Single mutations in a minibinder against the terminase small subunit

The target is the terminase small subunit from Pseudomonadota.

Target sequence: MSKPKISLNKLGEYLDATPSRRRRIIQDQQNPEPFITTRYQDARECIINFIAGGMIDDANLLESAQELRENHYSTPFVQQDKRASAEAMEQFLDIADNIDIDGLRVERIDKTQSSIMEVAGVDVSIRPDAILKDEETGQIKGAIKLHFSKTHPLNEKSAGYVATTLKVYLENGNKESTIDPKKCYLIDIPTAKATTASKAHKKKMNDVEAACEEIDARWKKEEA

Starting binder sequence: MKRFFRDYSEEEREEIVRAFVKLVLKNPDFDYNFSEEELIAKVEQGAASDSEYFEFMLDYIED

Computed backbone of the complex, before any changes:
């Protein structure tokens, strides 16, 4: 029996999905595609660097996007991915004013290191794109999680679950810090929306727990 | 630049696969339940079986 596992963004999608879509999400998690791929790596790197630089050098971000659009790549898939990354970088500029990092230092995370929160027998991969720390005290105040999917964007409800779960993850790992719900961001690039965590997280986390109970049960049933 | 994965030395093939696996593992949305060794094996199998996939891998690791 494999351990049930889901990414935080996919869990957000699951929480607002129809029953048939939920079954498909679990089946896909258990049966990965034959060819391992990755997307939006340039966009992630460039957007987090832009945020870490204080979100002031719009021209540099746009020049990087233009380079991705103009460079030649051998395969159609990579060409499409680079163009999608460029578009995401351009779209981020419409969101940047909605992100308040004043007084906070942005720390990039070593993305090779897993960040897991176990919920009802399911390993939820949190993996924030950046941590936000108070410049003066060094205390963790929040984090940023990016979402790029155009086919399964996170609506406001799903993004709220994601941002709130991110907050609880940070609280669990940083008991002596006061995590600011308004600094726990899910940024949905395709819809140009920045969503923050709920102050009162109990109901959302009960829903997350119930969803993970369902994921665990369905995961075991599909493997049996 | 060699066209096929099999045309590289054993050392070069391992280096290419490991470089690509590192890129995949850096993606926060990667959530398949693989060990690193299982992921290496799966990527190696793909590269050996599909020249377009191999070319795709080279495009990413050359950046």
């Amino acid at each position: 029996m494999s351990k049930p596992k889901i990414s935080l963004n996919k869990l957000g999608e699951y929480l607002d999905a129809t029953p048939s879509r939920r079954r498909r999400i679990i089946q896909d998690q258990q049966n990965p595609e034959p060819f391992i791929t990755t997307r939006y790596q340039d966009a992630r790197e460039c957007i987090i660097n832009f945020i870490a630089g204080g979100m002031i050098d719009d021209a540099n971000l746009l020049e990087s996007a233009q380079e991705l659009r103009e460079n030649h790549y051998s395969t159609p898939f990579v060409q499409q991915d680079k163009r999608a990354s460029a578009e995401a970088m351009e779209q981020f500029l419409d969101i940047a004013d909605n992100i308040d990092i004043d007084g906070l230092r942005v720390e990039r995370i070593d993305k090779t290191q897993s960040s897991i929160m176990e919920v009802a027998g399911v390993d939820v991969s949190i993996r924030p794109d950046a941590i936000l720390k108070d410049e003066e005290t060094g205390q963790i105040k929040g984090a940023i999680k990016l979402h790029f999917s155009k086919t399964h964007p996170l609506n406001e409800k799903s993004a709220g679950y994601v941002a709130t779960t991110l907050k609880v993850y940070l609280e669990n790992g940083n008991k002596e810090s006061t995590i600011d719900p308004k600094k726990c961001y899910l940024i949905d690039i395709p819809t140009a929306k920045a969503t923050t965590a709920s102050k009162a997280h109990k109901k959302k986390m009960n829903d997350v727990e119930a969803a993970c109970e369902e994921i665990d049960a369905r995961w075991k049933k599909e493997e049996a | 630049m060699k066209r096929f994965f099999r045309d590289y030395s054993e050392e070069e093939r391992e280096e290419i696969v490991r470089a690509f696996v590192k890129l995949v593992l850096k993606n926060p949305d990667f959530d398949y339940n693989f060990s690193e060794e299982e992921l290496i094996a799966k990527v190696e199998q793909g590269a050996a079986s599909d020249s377009e996939y191999f070319e795709f891998m080279l495009d990413y690791i050359e950046d």

None of these binders has been made or assayed; all structures and binding effects are predictions.

The first design carries K42->M, and its predicted interface is much less stable than that of the starting binder, which serves as the reference. K42, in the binder's second helix, lies against target P34 and I36. Methionine could supply a similar nonpolar stem, yet the mutant has no reliable placement on the target, suggesting that the lysine offers something besides packing.

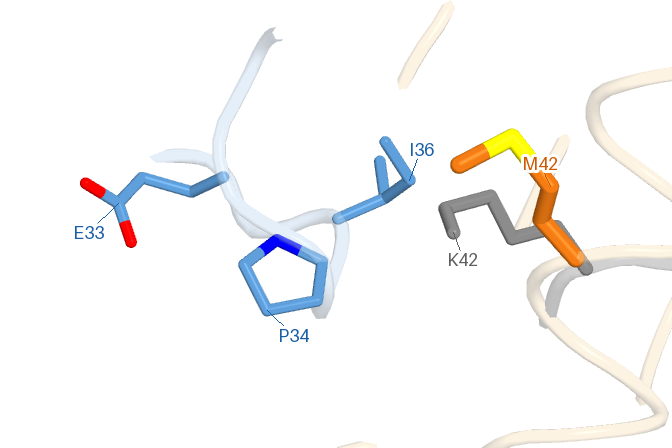
K42->M beside target E33, P34 and I36, with the old side chain in gray, the new one in orange and target residues in blue. Each close-up shows one of several predicted models, with close polar atoms joined by dashes; the description keeps to bonds found in a majority of the models.

Relative to the reference, P28->E gives a poorer predicted binder. P28 sits in the loop after the binder's first helix and rests against target R44 and R127. Glutamate might seem a natural partner for these arginines, but no dependable binding mode emerges. Proline restricts the backbone, so replacing it may loosen the loop.

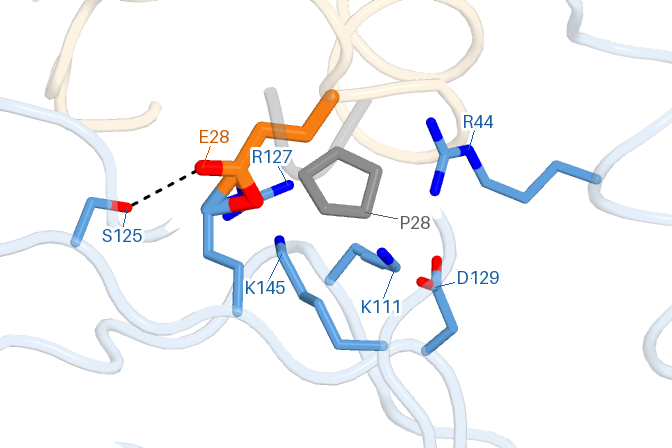
P28->E near target R44 and R127.

For binding to the target, Y32->F is predicted to be strongly detrimental. Y32, in the same binder loop, leans on target P32. Phenylalanine keeps the ring and lacks only the hydroxyl, yet the bound arrangement becomes uncertain. The reference contacts do not explain why so small a change costs so much.

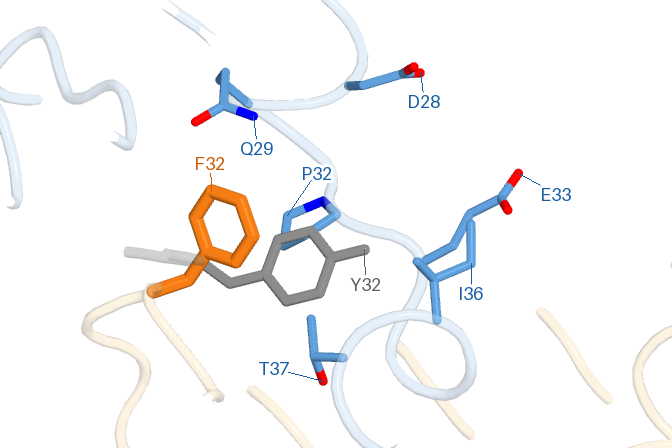
Y32->F with target Q29, P32 and their neighbours.

Under L39->F, computed affinity for the target goes down. L39, in the binder's second helix, is one of several side chains gathered around target I36. The mutant cannot be placed with confidence; one possibility is that a rigid aromatic ring fits this shared space less well than leucine.

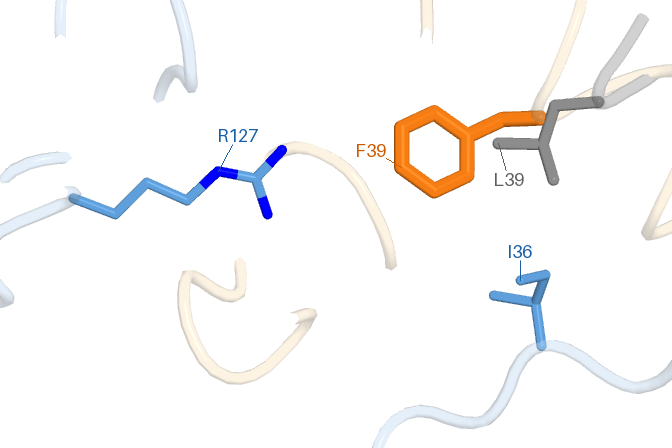
L39->F with target I36 and R127.

After D29->E, the modelled interface is plausibly less stable. In the reference, binder loop residue D29 forms a hydrogen bond with target N9 and a salt bridge with target R44, whereas the mutant has no well-defined position on the target. Because the charge is unchanged, the extra length and flexibility of glutamate are the likely difficulty.

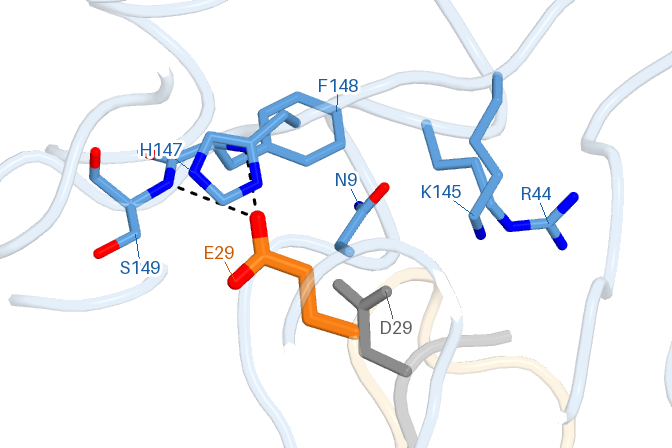
D29->E near target N9, R44 and K145.

With K42->V, the design is expected to bind far more poorly than the reference. Valine is short and branches next to the backbone, so it may not reach target P34 and I36 as lysine does, although the complex is too uncertain to show this. Since the longer methionine also fares badly, the missing charge may matter more than reach.

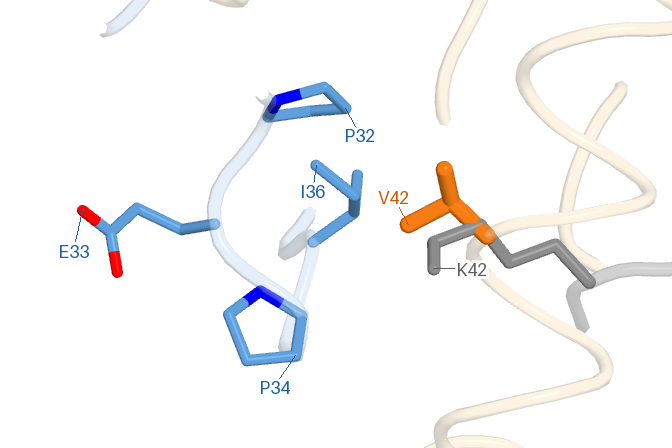
K42->V beside target P34 and I36.

D31->K is computed to be highly detrimental to binding. Binder loop residue D31 hydrogen-bonds to both the backbone and the side chain of target S7; with lysine, no convincing complex forms in the model. Lysine's charged tip cannot accept hydrogen bonds as aspartate does, and it may be repelled by nearby target K5 and K10.

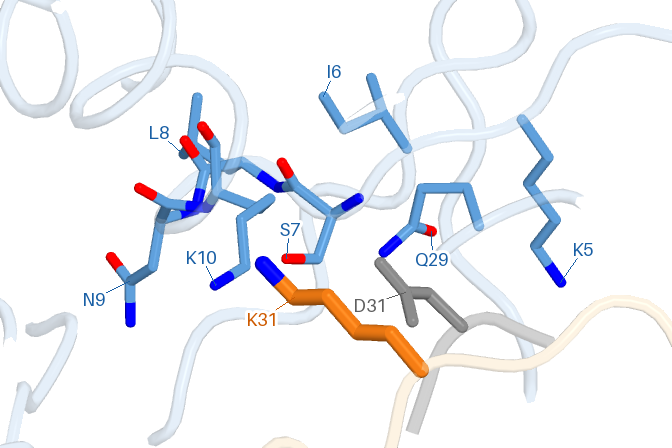
D31->K, overlaid on the reference pose, with target K5, S7 and K10.

Predicted affinity falls sharply under K42->G. Glycine removes the side chain that meets target P34 and I36, and the binder's placement is unresolved. It may also weaken the second helix, but the feature it shares with methionine and valine is the absence of lysine's long, charged side chain. The starting binder remains the reference.

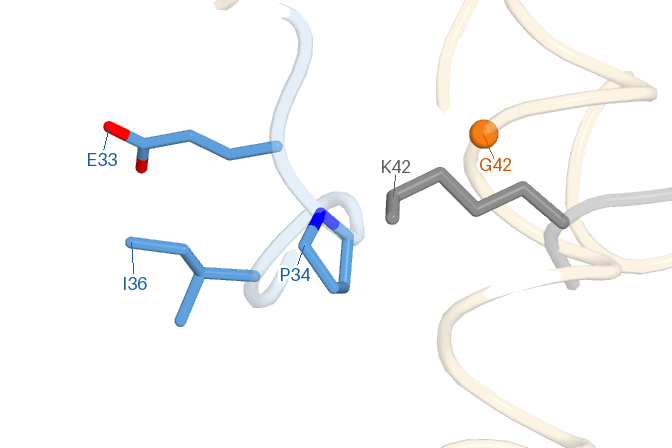
K42->G beside target E33, P34 and I36.

The interface after E55->A is predicted to be much more stable. E55, in the binder's third helix, presses against target loop residues S74 and T75 without forming a hydrogen bond or salt bridge, and alanine only grazes them. The mutation plausibly removes the cost of partly burying an unpaired charge, and alanine also favors a helical backbone. Elsewhere, binder D31 gains a hydrogen bond to target Q29, while binder V43 loses contact with target I36. This design becomes the reference, and A55 is carried forward.

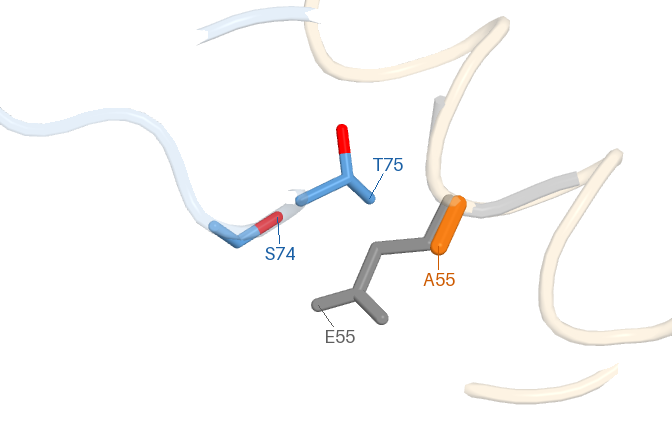
E55->A next to target S74 and T75.

Relative to the new reference, D31->H makes a much poorer binder in the prediction. Binder D31 now touches target I6 and hydrogen-bonds to target S7 and Q29, and the histidine mutant yields no trustworthy contacts to compare. Together with the lysine result, this suggests that the site suits a compact, negatively charged hydrogen-bond acceptor.

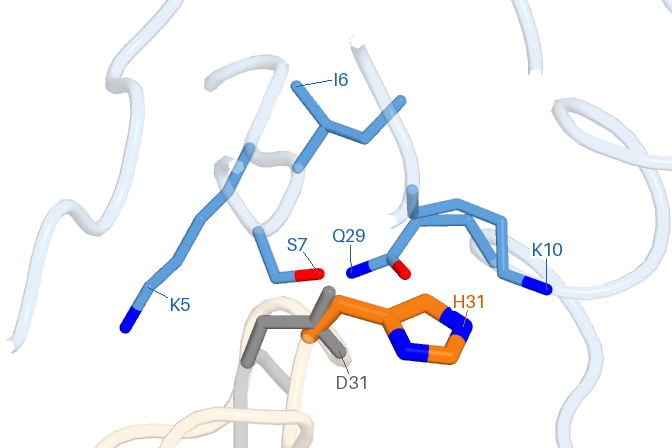
D31->H with target I6, S7 and Q29.

For modelled binding, Y60->F is severely detrimental. Y60, in the binder's third helix, lies against target F77 and V78 and hydrogen-bonds to target D81 and the backbone of target T38. Phenylalanine preserves the packing but loses both bonds, and the link between binder D31 and target Q29 also disappears. The hydroxyl therefore appears to anchor this helix in a way that the ring alone cannot.

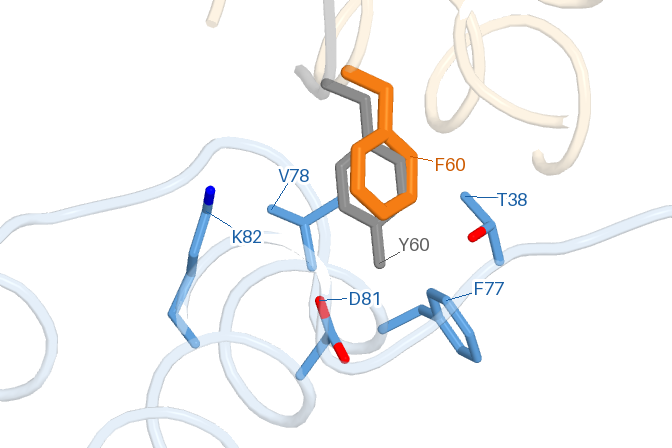
Y60->F among target T38, F77, V78 and D81.

Under K42->W, expected affinity drops steeply. Tryptophan offers a broad surface where lysine meets target P34 and I36, but the binder finds no clear orientation. Replacements ranging from glycine to tryptophan all do badly, which points to lysine's charge or polarity more than its size. The contacts show no target partner for that charge, so the cause remains open.

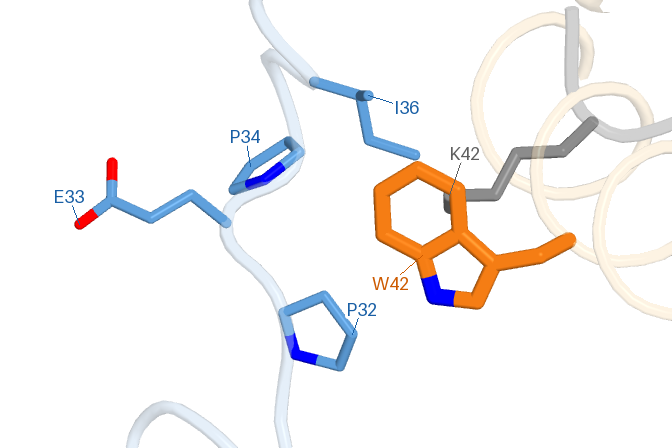
K42->W beside target P32, E33, P34 and I36.

The computed interface after K26->N is plausibly less stable. In the reference, K26 at the end of the binder's first helix only brushes target Q41 and R127; asparagine instead settles against target K111. Binder V43 and Y60 gain packing with target I36 and T38, respectively, while binder D29 and Y32 lose packing with target N9 and Q29. The losses along the binder loop may outweigh the gains, though the contacts do not settle this.

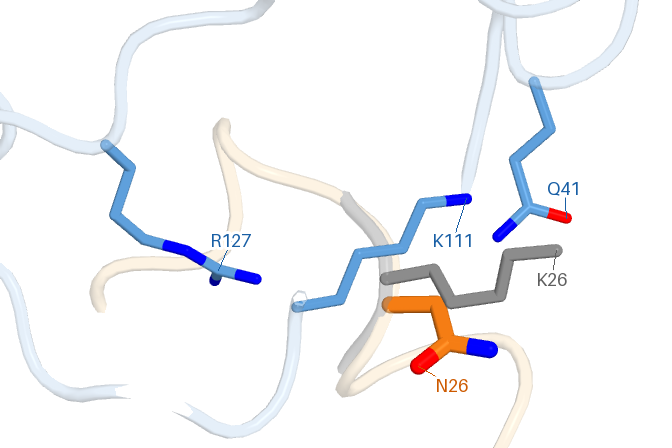
K26->N near target Q41, K111 and R127.

Compared with the reference, N27->R is predicted to make a far weaker binder. Binder loop residue N27 hydrogen-bonds to target T38 and R44 and, through its backbone, to target R127. The mutant's binding mode is uncertain, but arginine is probably too long for this network and would bring positive charge close to the target's arginines.

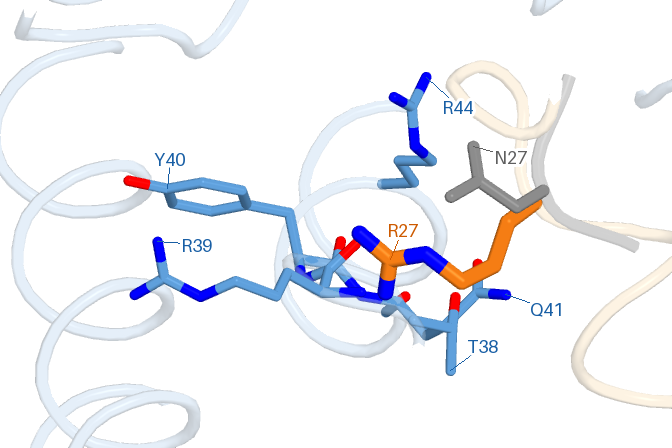
N27->R, overlaid on the reference pose, with target T38, R39 and R44.

For predicted binding, D63->S is beneficial. D63, the binder's last residue, forms a salt bridge with target K82 but also sits near the like charge of target D42. Serine hydrogen-bonds to K82 and touches target Y73, while binder D59 gains packing against target T75. Relieving the repulsion while keeping a polar contact plausibly repays the lost salt bridge. This design, with A55 and S63, becomes the reference.

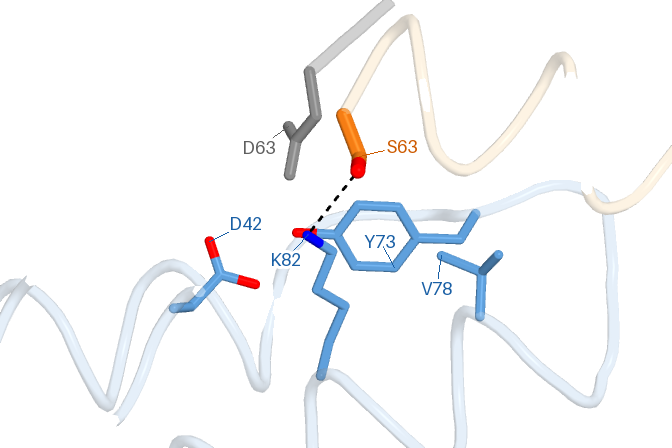
D63->S with target D42, Y73 and K82.

Under F56->I, computed affinity goes up. F56, in the binder's third helix, contacts target T37, F77 and V78. Isoleucine keeps F77, gives up the other two and picks up target T75. The smaller, branched side chain may let the helix sit more comfortably against the target, although the contacts alone do not establish why it is favored. The mutation is kept.

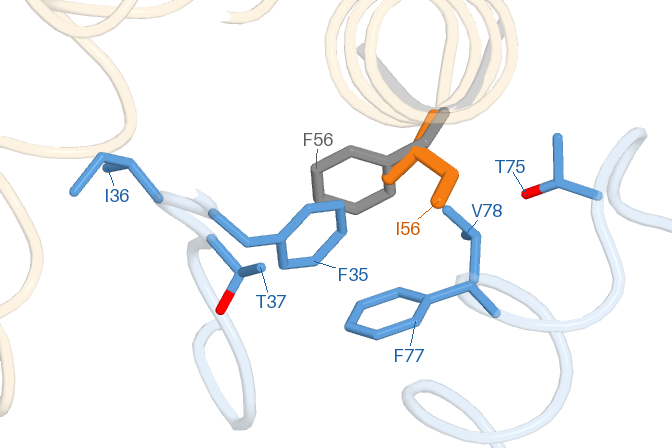
F56->I among target T37, T75, F77 and V78.

The best design of the series combines E55->A, F56->I and D63->S. It is predicted to bind far better than the starting binder, and its interface is modelled with confidence.

Final binder sequence: MKRFFRDYSEEEREEIVRAFVKLVLKNPDFDYNFSEEELIAKVEQGAASDSEYFAIMLDYIES

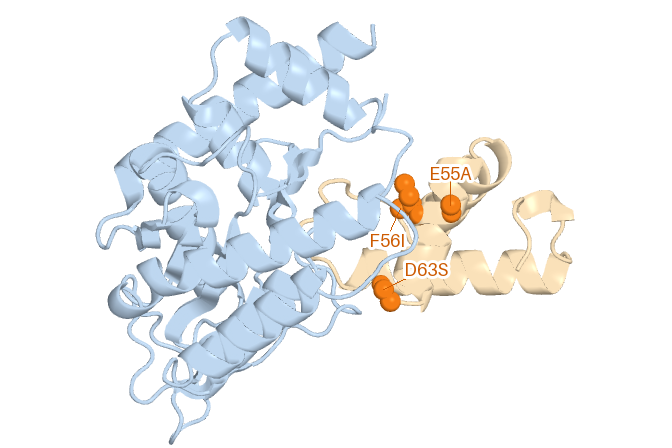
The whole final complex, with the target in pale blue, the binder in pale orange and the side chains that differ from the start as orange spheres.

The predictions favor a binder whose first loop closely matches the polar, basic surface around target S7, R44 and R127. That means a small amide at binder position 27, proline at 28 and short acidic side chains at 29 and 31, flanked by lysine at 26 and by tyrosine at 32, which meets target P32. Longer or basic replacements for the small polar residues are disfavored. Target I36 is enclosed by binder V24, F30, L39, K42 and Y53. Of these, only 39 and 42 are varied here: leucine is preferred to phenylalanine at 39, and lysine to every uncharged residue tried at 42.

Along the binder's third helix and tail, which face the target from Y73 to K82, the predictions favor a small uncharged residue at 55, isoleucine over phenylalanine at 56, a tyrosine at 60 whose hydroxyl reaches target D81, and a small neutral polar residue at 63. Binder D59, also unvaried, hydrogen-bonds to the backbone of target S74 and T75. Acidic side chains appear best avoided where they lack a partner or approach a target acid, as does trading the tyrosine at 32 or 60 for phenylalanine.